# Editing a minibinder against the minor capsid protein

Target, the minor capsid protein: MIFSSIEYVIGYVQDVLEIPTSTYAQKNTPNAYALVDRTGGVMDYPHDAPEYSVSIYTKSEAKSEELAHVLAIGLKTRPMKDVHVNTCAAPNVFSYGRDDAGYFIWQVSFSLVCNIHDE

Starting binder: SFEFNFGRYFSDEEREELYEMLIARVRELLAEEEADEDGDEERRERFRRMLASFERRLEERRRRRQ

Backbone model:
Amino acid sequence: MIFSSIEYVIGYVQDVLEIPTSTYAQKNTPNAYALVDRTGGVMDYPHDAPEYSVSIYTKSEAKSEELAHVLAIGLKTRPMKDVHVNTCAAPNVFSYGRDDAGYFIWQVSFSLVCNIHDE
Amino acid sequence: SFEFNFGRYFSDEEREELYEMLIARVRELLAEEEADEDGDEERRERFRRMLASFERRLEERRRRRQ
Repeated sequence: MIFSSIEYVIGYVQDVLEIPTSTYAQKNTPNAYALVDRTGGVMDYPHDAPEYSVSIYTKSEAKSEELAHVLAIGLKTRPMKDVHVNTCAAPNVFSYGRDDAGYFIWQVSFSLVCNIHDE
Repeated sequence: SFEFNFGRYFSDEEREELYEMLIARVRELLAEEEADEDGDEERRERFRRMLASFERRLEERRRRRQ
């Protein structure tokens, strides 16, 4: 079975931030949620080096900023919560401002190095 | 509906440690910004609010564990 880094990131973000986390916006969006996007990376089996962007949506700019920092510190200090995850590059925190639906968007970008071969 | 799977990766103790590290880091950033005579007061105020928020969240988590 091949390790799924996107499933890992979804679970990790949901756990560390304690907010709904997925790859697409739901029809009835909650007051706080995160979206996970794979933005790139090199696959060289059995290794995967994905690049990710996690966008945090809340109705409070302060809350979105705080959650982005929580995720960034979590990834910086405790990235290896599965035996398949070897490293995480230092995360970058960035603000995208406010969208038309009134969510304040803060983003955390990072990359992982994973071994996707399952013994 | 959405289901949370909390606790899979972070224990209650690890979450508290995370907030302790966040508080320490923000205190460093605030101290650096306050020492800069040309620093941005708006940025200093953001760090002060963030620090207070993290301290409050850490206190809340410690109360839940007792």

All structures and binding effects here are model predictions, and experiments might show something different.

## Design 1

Problem: What do the binder edits Tyr9→Phe and Arg15→Lys do to the starting design?

Solution: They give a predicted gain, making this the current lead. Loop residue Phe9 keeps tyrosine's contacts with target Tyr8, Gly11, Tyr12, Asp15 and Lys81, so the hydroxyl seems dispensable. In helix 1, Lys15 preserves the salt bridges to target Asp15 and Glu18. Binder Tyr19 gains a hydrogen bond to target Glu66, but the edited residues' own contacts do not explain the improvement.

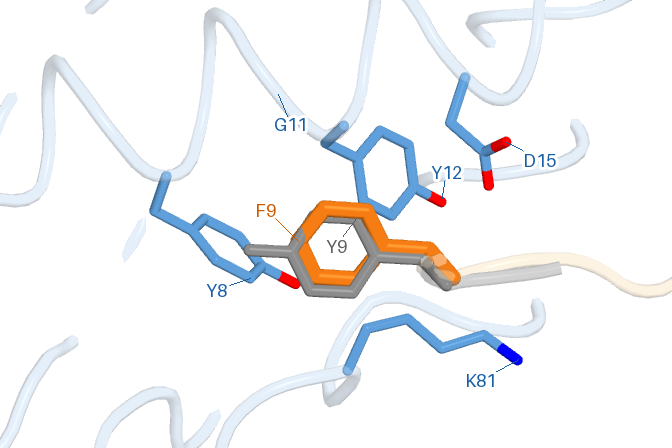
Tyr9→Phe beside target Tyr8, Tyr12, Asp15 and Lys81, with the old side chain gray, the new one orange and target residues blue. Throughout, dashed lines are the polar contacts of just the one model drawn; the text goes by what most predictions agree on, which may be fewer bonds.

## Design 2

Problem: How does the current lead respond to Asn5→Gly and Met21→Ala?

Solution: It is predicted to bind more weakly. Loop residue 5 only grazes the target either way. In helix 1, Met21 touches target Ile73 and Thr77, whereas alanine reaches only Ile73, so reduced nonpolar coverage may contribute.

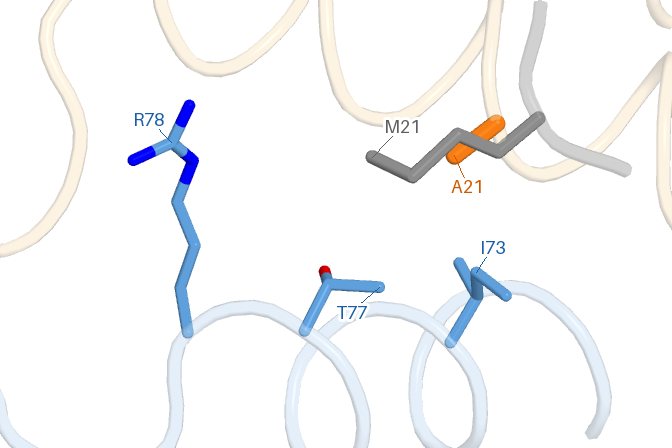
Met21→Ala near target Ile73, Thr77 and Arg78.

## Design 3

Problem: What follows from Glu17→Leu and Arg25→His in helix 1?

Solution: This design ranks lower. Leucine cannot replace the salt bridge from Glu17 to target Arg78, a plausible cost. Position 25 goes from no lasting contact to merely brushing target Ile73.

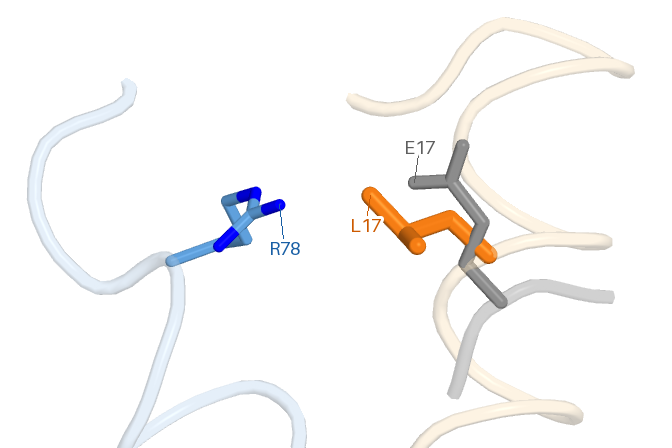
Glu17→Leu beside target Arg78.

## Design 4

Problem: How do Phe10→Glu in the loop and Leu18→Tyr in helix 1 fare?

Solution: The predicted loss is large, and the binder cannot be placed reliably. In the current lead, Phe10 nestles against target Tyr12, Val16, Arg78 and Lys81, while Leu18 meets target Ile73 and Gly74. Burying a charge or crowding this surface could each be costly.

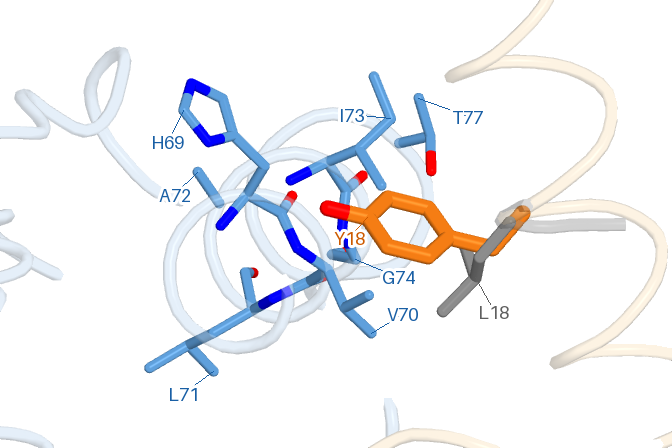
Leu18→Tyr overlaid on the earlier pose, near target Val70, Ile73, Gly74 and Thr77.

## Design 5

Problem: What is the effect of Glu3→Pro in the loop and Ser53→Arg in helix 2?

Solution: The pair is predicted to be advantageous and enters the current lead. Ser53 scarcely reaches target Glu66, but arginine forms a salt bridge with it, lies against target Ala62 and Lys63, and hydrogen-bonds to the Ala62 backbone. Pro3 gives up a marginal contact with target Gln14. Arginine's reach and charge offer a likely explanation, though neither edit is tested alone.

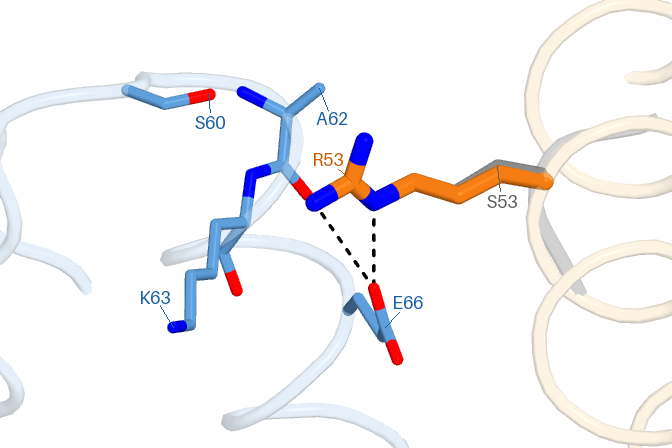
Ser53→Arg with target Ser60, Ala62, Lys63 and Glu66.

## Design 6

Problem: Where does a design with Phe10→Met and Arg25→His rank?

Solution: It ranks far lower. Met10 retains contact with target Tyr12, Val16 and Arg78 and adds Gly74, but loses Lys81. Binder position 25 stays disengaged. A flexible chain may fill the site at position 10 less well than an aromatic ring.

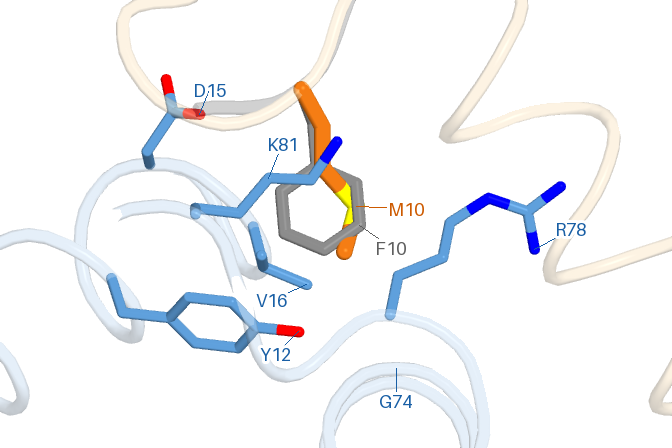
Phe10→Met among target Tyr12, Val16, Gly74, Arg78 and Lys81.

## Design 7

Problem: What happens with Glu14→Gln in helix 1 and Arg53→Ile in helix 2?

Solution: These edits are predicted to be severely damaging, leaving no trustworthy bound arrangement. Both remove a charge: Glu14 pairs with target Arg78 and Lys81 in the current lead, and Arg53 with target Glu66. Losing salt bridges on both helices may be responsible.

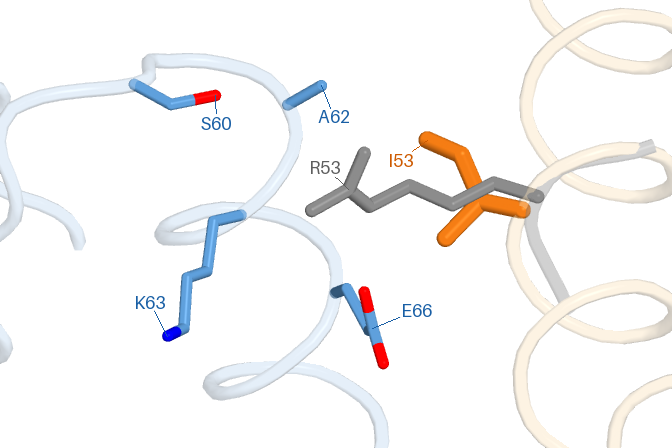
Arg53→Ile superimposed on the earlier pose, beside target Ala62, Lys63 and Glu66.

## Design 8

Problem: What does combining Asn5→Gly with Arg25→His do?

Solution: The combination is predicted to be neutral, and the current lead stays. Neither position holds a lasting target contact before or after. This suggests that the accompanying edits at binder Met21, Glu17 and Phe10 drive the losses in designs 2, 3 and 6.

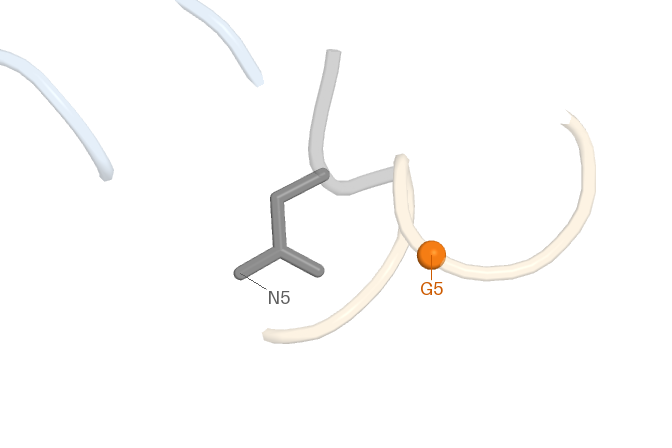
Asn5→Gly with the old binder laid onto the new pose and no target residue close enough to draw.

## Design 9

Problem: How does restoring starting residues through Lys15→Arg and Arg53→Ser turn out?

Solution: The design is predicted to bind much more weakly. Arg15 still pairs with target Asp15 and Glu18. Ser53 hydrogen-bonds to target Glu66 but lacks arginine's salt bridge and its reach to target Ala62 and Lys63. Binder Tyr19 also loses its hydrogen bond to that glutamate, so a looser hold here may contribute.

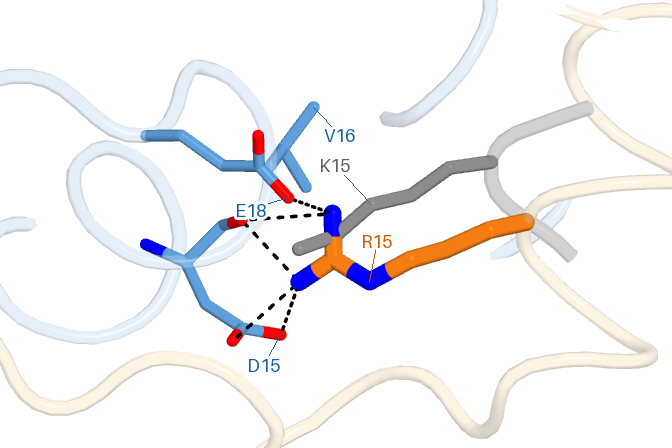
Lys15→Arg beside target Asp15, Val16 and Glu18.

## Design 10

Problem: What comes of Phe2→Pro in the loop and Tyr19→Trp in helix 1?

Solution: A large predicted loss follows. Trp19 still rests against target Glu66 and Val70 but lacks tyrosine's hydrogen bond to Glu66, which may matter. Position 2 has no persistent contact either way, although proline could alter the loop's shape.

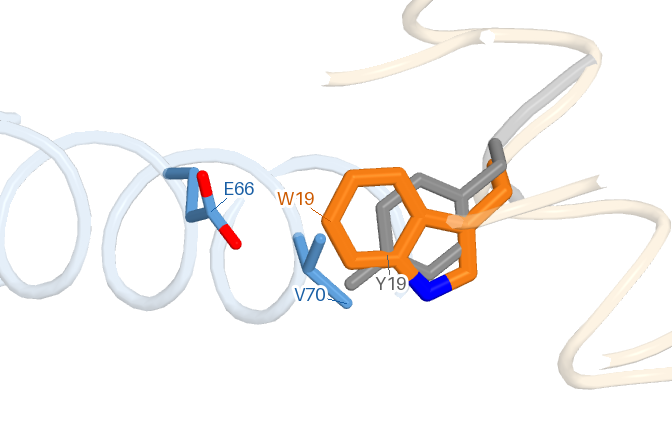
Tyr19→Trp against target Glu66 and Val70.

## Design 11

Problem: How do Phe2→Leu and Phe54→Asp affect the current lead?

Solution: They are predicted to be strongly deleterious, and the binder's placement becomes uncertain. Phe2 has no stable contact to lose, but Phe54 in helix 2 leans on target Glu66. An aspartate there could repel that glutamate.

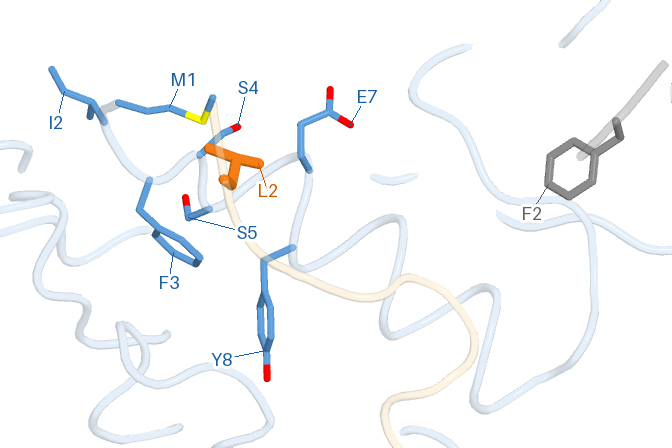
Phe2→Leu overlaid on the earlier pose, with target Met1, Ile2, Phe3 and Tyr8.

## Design 12

Problem: What is expected from Leu18→Asp in helix 1 and Arg46→Lys in helix 2?

Solution: Much weaker binding is predicted. New salt bridges join Asp18 to target Arg78 and Lys46 to target Glu65, which Arg46 only skims. However, position 18 loses target Gly74 and puts a charge against nonpolar target Ile73. The ion pairs probably cannot repay the cost of stripping water from aspartate.

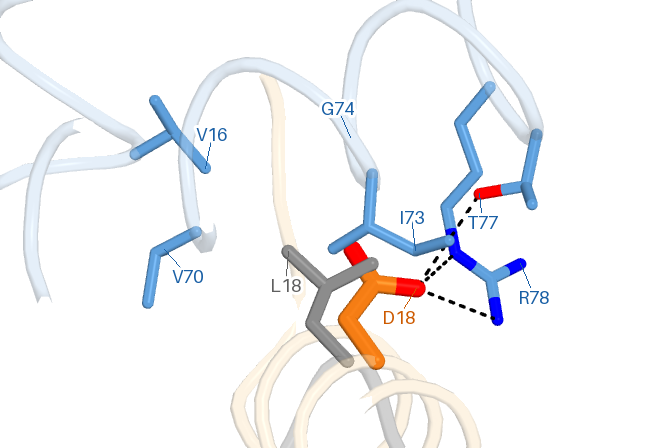
Leu18→Asp near target Ile73, Gly74 and Arg78.

## Design 13

Problem: How does Lys15→Arg fare alongside Met50→Phe?

Solution: The design ranks far lower, with no dependable model of the complex. In the current lead, Lys15 pairs with target Asp15 and Glu18, and Met50 in helix 2 lies against target Glu65 and His69. A rigid ring may fit poorly there, but Arg15 also appears in design 9, so either edit could matter.

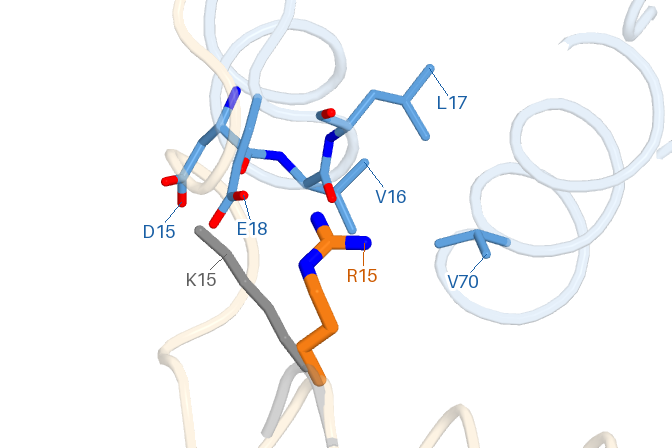
Lys15→Arg placed on the earlier pose, near target Asp15, Val16 and Glu18.

## Design 14

Problem: What do Phe6→Tyr in the loop and Leu22→Trp in helix 1 bring?

Solution: They bring a large predicted loss. Tyr6 drops phenylalanine's contact with target Glu18. Trp22 keeps target His69 and Ile73 but loses Val70, while binder Met50 parts from target His69. The bulky indole may disturb the fit of both helices.

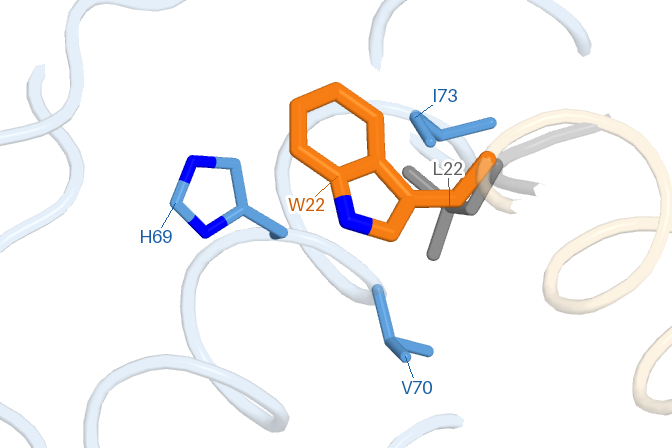
Leu22→Trp beside target His69, Val70 and Ile73.

## Design 15

Problem: What happens when the loop takes Phe4→Leu and Phe10→Ala?

Solution: The pair is predicted to be highly damaging, and no reliable binding geometry emerges. Phe4 has no consistent contact in the current lead, whereas Phe10 sits among target Tyr12, Val16, Arg78 and Lys81. Alanine would probably leave that space unfilled.

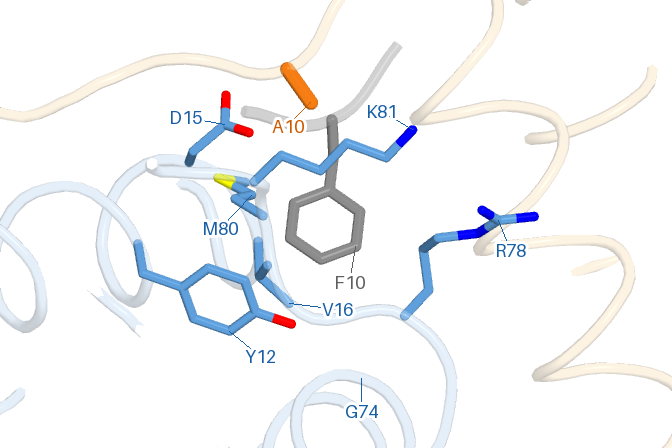
Phe10→Ala with target Tyr12, Val16, Arg78 and Lys81.

## Design 16

Problem: Where do Met50→His and Arg53→Asn, both in helix 2, leave the design?

Solution: It ranks lower than the current lead. His50 gains a hydrogen bond to target Glu65 but loses methionine's contact with target His69. Asn53 only grazes target Ala62 and gives up the salt bridge to target Glu66. The new bond apparently does not compensate.

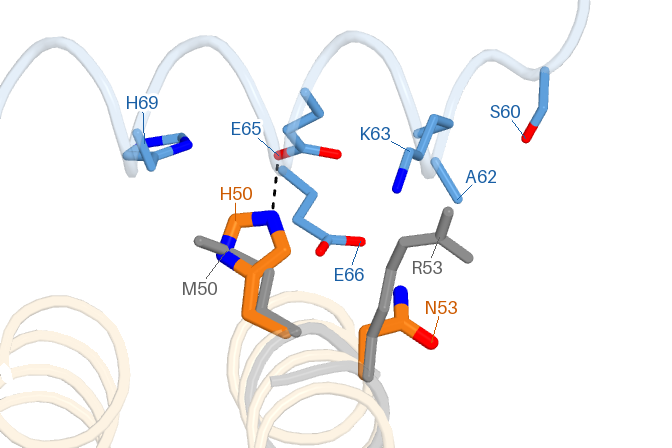
Arg53→Asn and Met50→His near target Ala62, Glu65, Glu66 and His69.

## Design 17

Problem: What results from the loop edits Phe4→Tyr and Phe6→Ser?

Solution: This design is predicted to bind more tightly and becomes the current lead. Previously disengaged, position 4 now lies across target Gln14, Glu18, Ile19 and Pro20. Ser6 trades phenylalanine's contact with target Glu18 for backbone and side-chain hydrogen bonds to target Asp15, while binder Asn5 hydrogen-bonds to target Glu18. A small polar residue may let the loop settle against this acidic patch, but the edits' contributions cannot be separated.

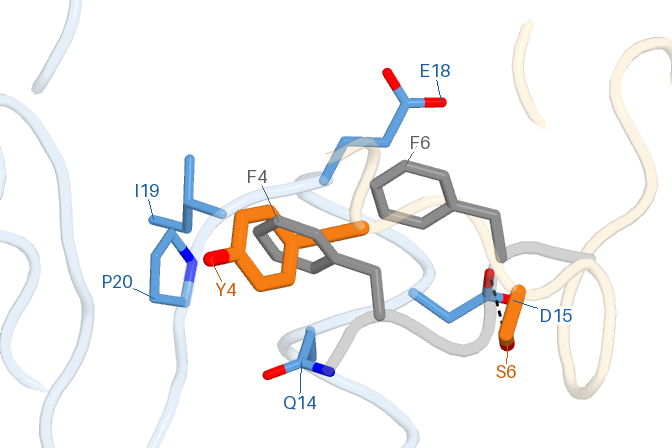
Phe4→Tyr and Phe6→Ser with target Gln14, Asp15, Glu18, Ile19 and Pro20.

## Design 18

Problem: How does the current lead take Lys15→Leu and Arg53→Leu?

Solution: The edits are predicted to be strongly deleterious, leaving the bound position unresolved. Leucine cannot reproduce the salt bridges from Lys15 to target Asp15 and Glu18. Arg53 touches target Ala62 and Glu66 without a salt bridge in this lead, though its length and charge may still suit that acidic surface.

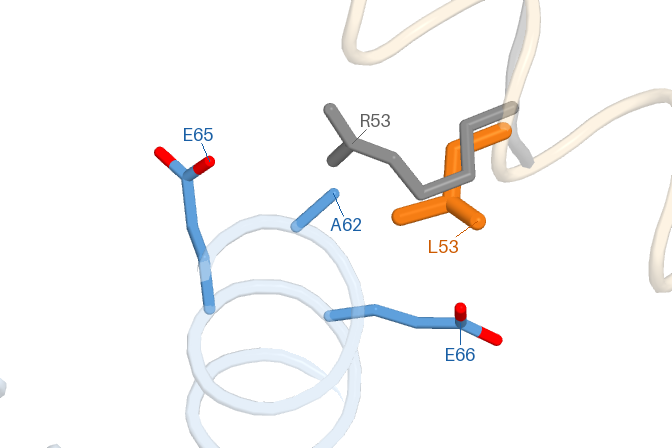
Arg53→Leu overlaid on the earlier pose, beside target Ala62, Glu65 and Glu66.

## Design 19

Problem: What is the outcome of Phe9→Met with Tyr19→Arg?

Solution: The predicted loss is large. Met9 keeps its backbone hydrogen bonds but no longer presses against target Asp15. Arg19 replaces tyrosine's hydrogen bond and close fit to target Glu66 with a salt bridge, still touching target Val70. Binder Tyr4 also loses target Gln14, Glu18 and Ile19, suggesting that the loop is unsettled.

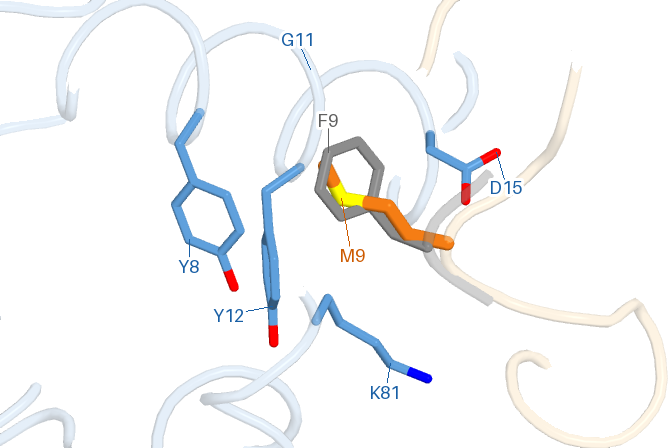
Phe9→Met among target Tyr8, Gly11, Tyr12, Asp15 and Lys81.

## What this target wants from a binder

Design 17 is the best overall, ranking far higher than the start with a confidently predicted interface. It carries Glu3→Pro, Phe4→Tyr, Phe6→Ser, Tyr9→Phe, Arg15→Lys and Ser53→Arg.

Final binder: SFPYNSGRFFSDEEKEELYEMLIARVRELLAEEEADEDGDEERRERFRRMLARFERRLEERRRRRQ

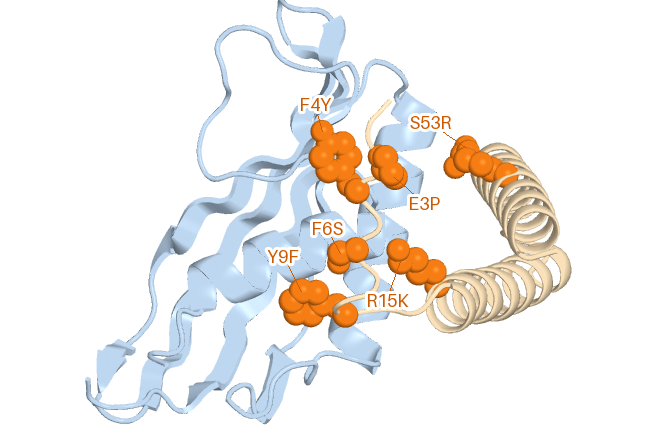
The final complex, with the target pale blue, the binder pale orange and side chains that differ from the start as orange spheres.

Because the edits come in pairs, preferences at single positions are inferences. In the binder's loop, the predictions favor aromatic Phe9 and Phe10 around target Tyr12 and Lys81, and Tyr4 near target Pro20 together with a small, polar Ser6 bonding to target Asp15.

In helix 1, they favor medium-sized nonpolar side chains, Leu18, Met21 and Leu22, over the target helix from His69 to Thr77. Complementary charges surround them: binder Glu14 and Glu17 face target Lys81 and Arg78, and binder Lys15 faces target Asp15 and Glu18. Around target Glu66, the preferred binder residues are hydrogen-bonding Tyr19, long and positive Arg53, and nonpolar Phe54, with flexible Met50 against target Glu65 and His69.

The predictions disfavor designs that put acids at binder positions 10, 18 or 54, shrink Phe10 or Met21, add bulky rings at 18, 22 or 50, or remove the complementary charges. A new salt bridge or hydrogen bond does not ensure a predicted gain when close nonpolar contact is lost in exchange.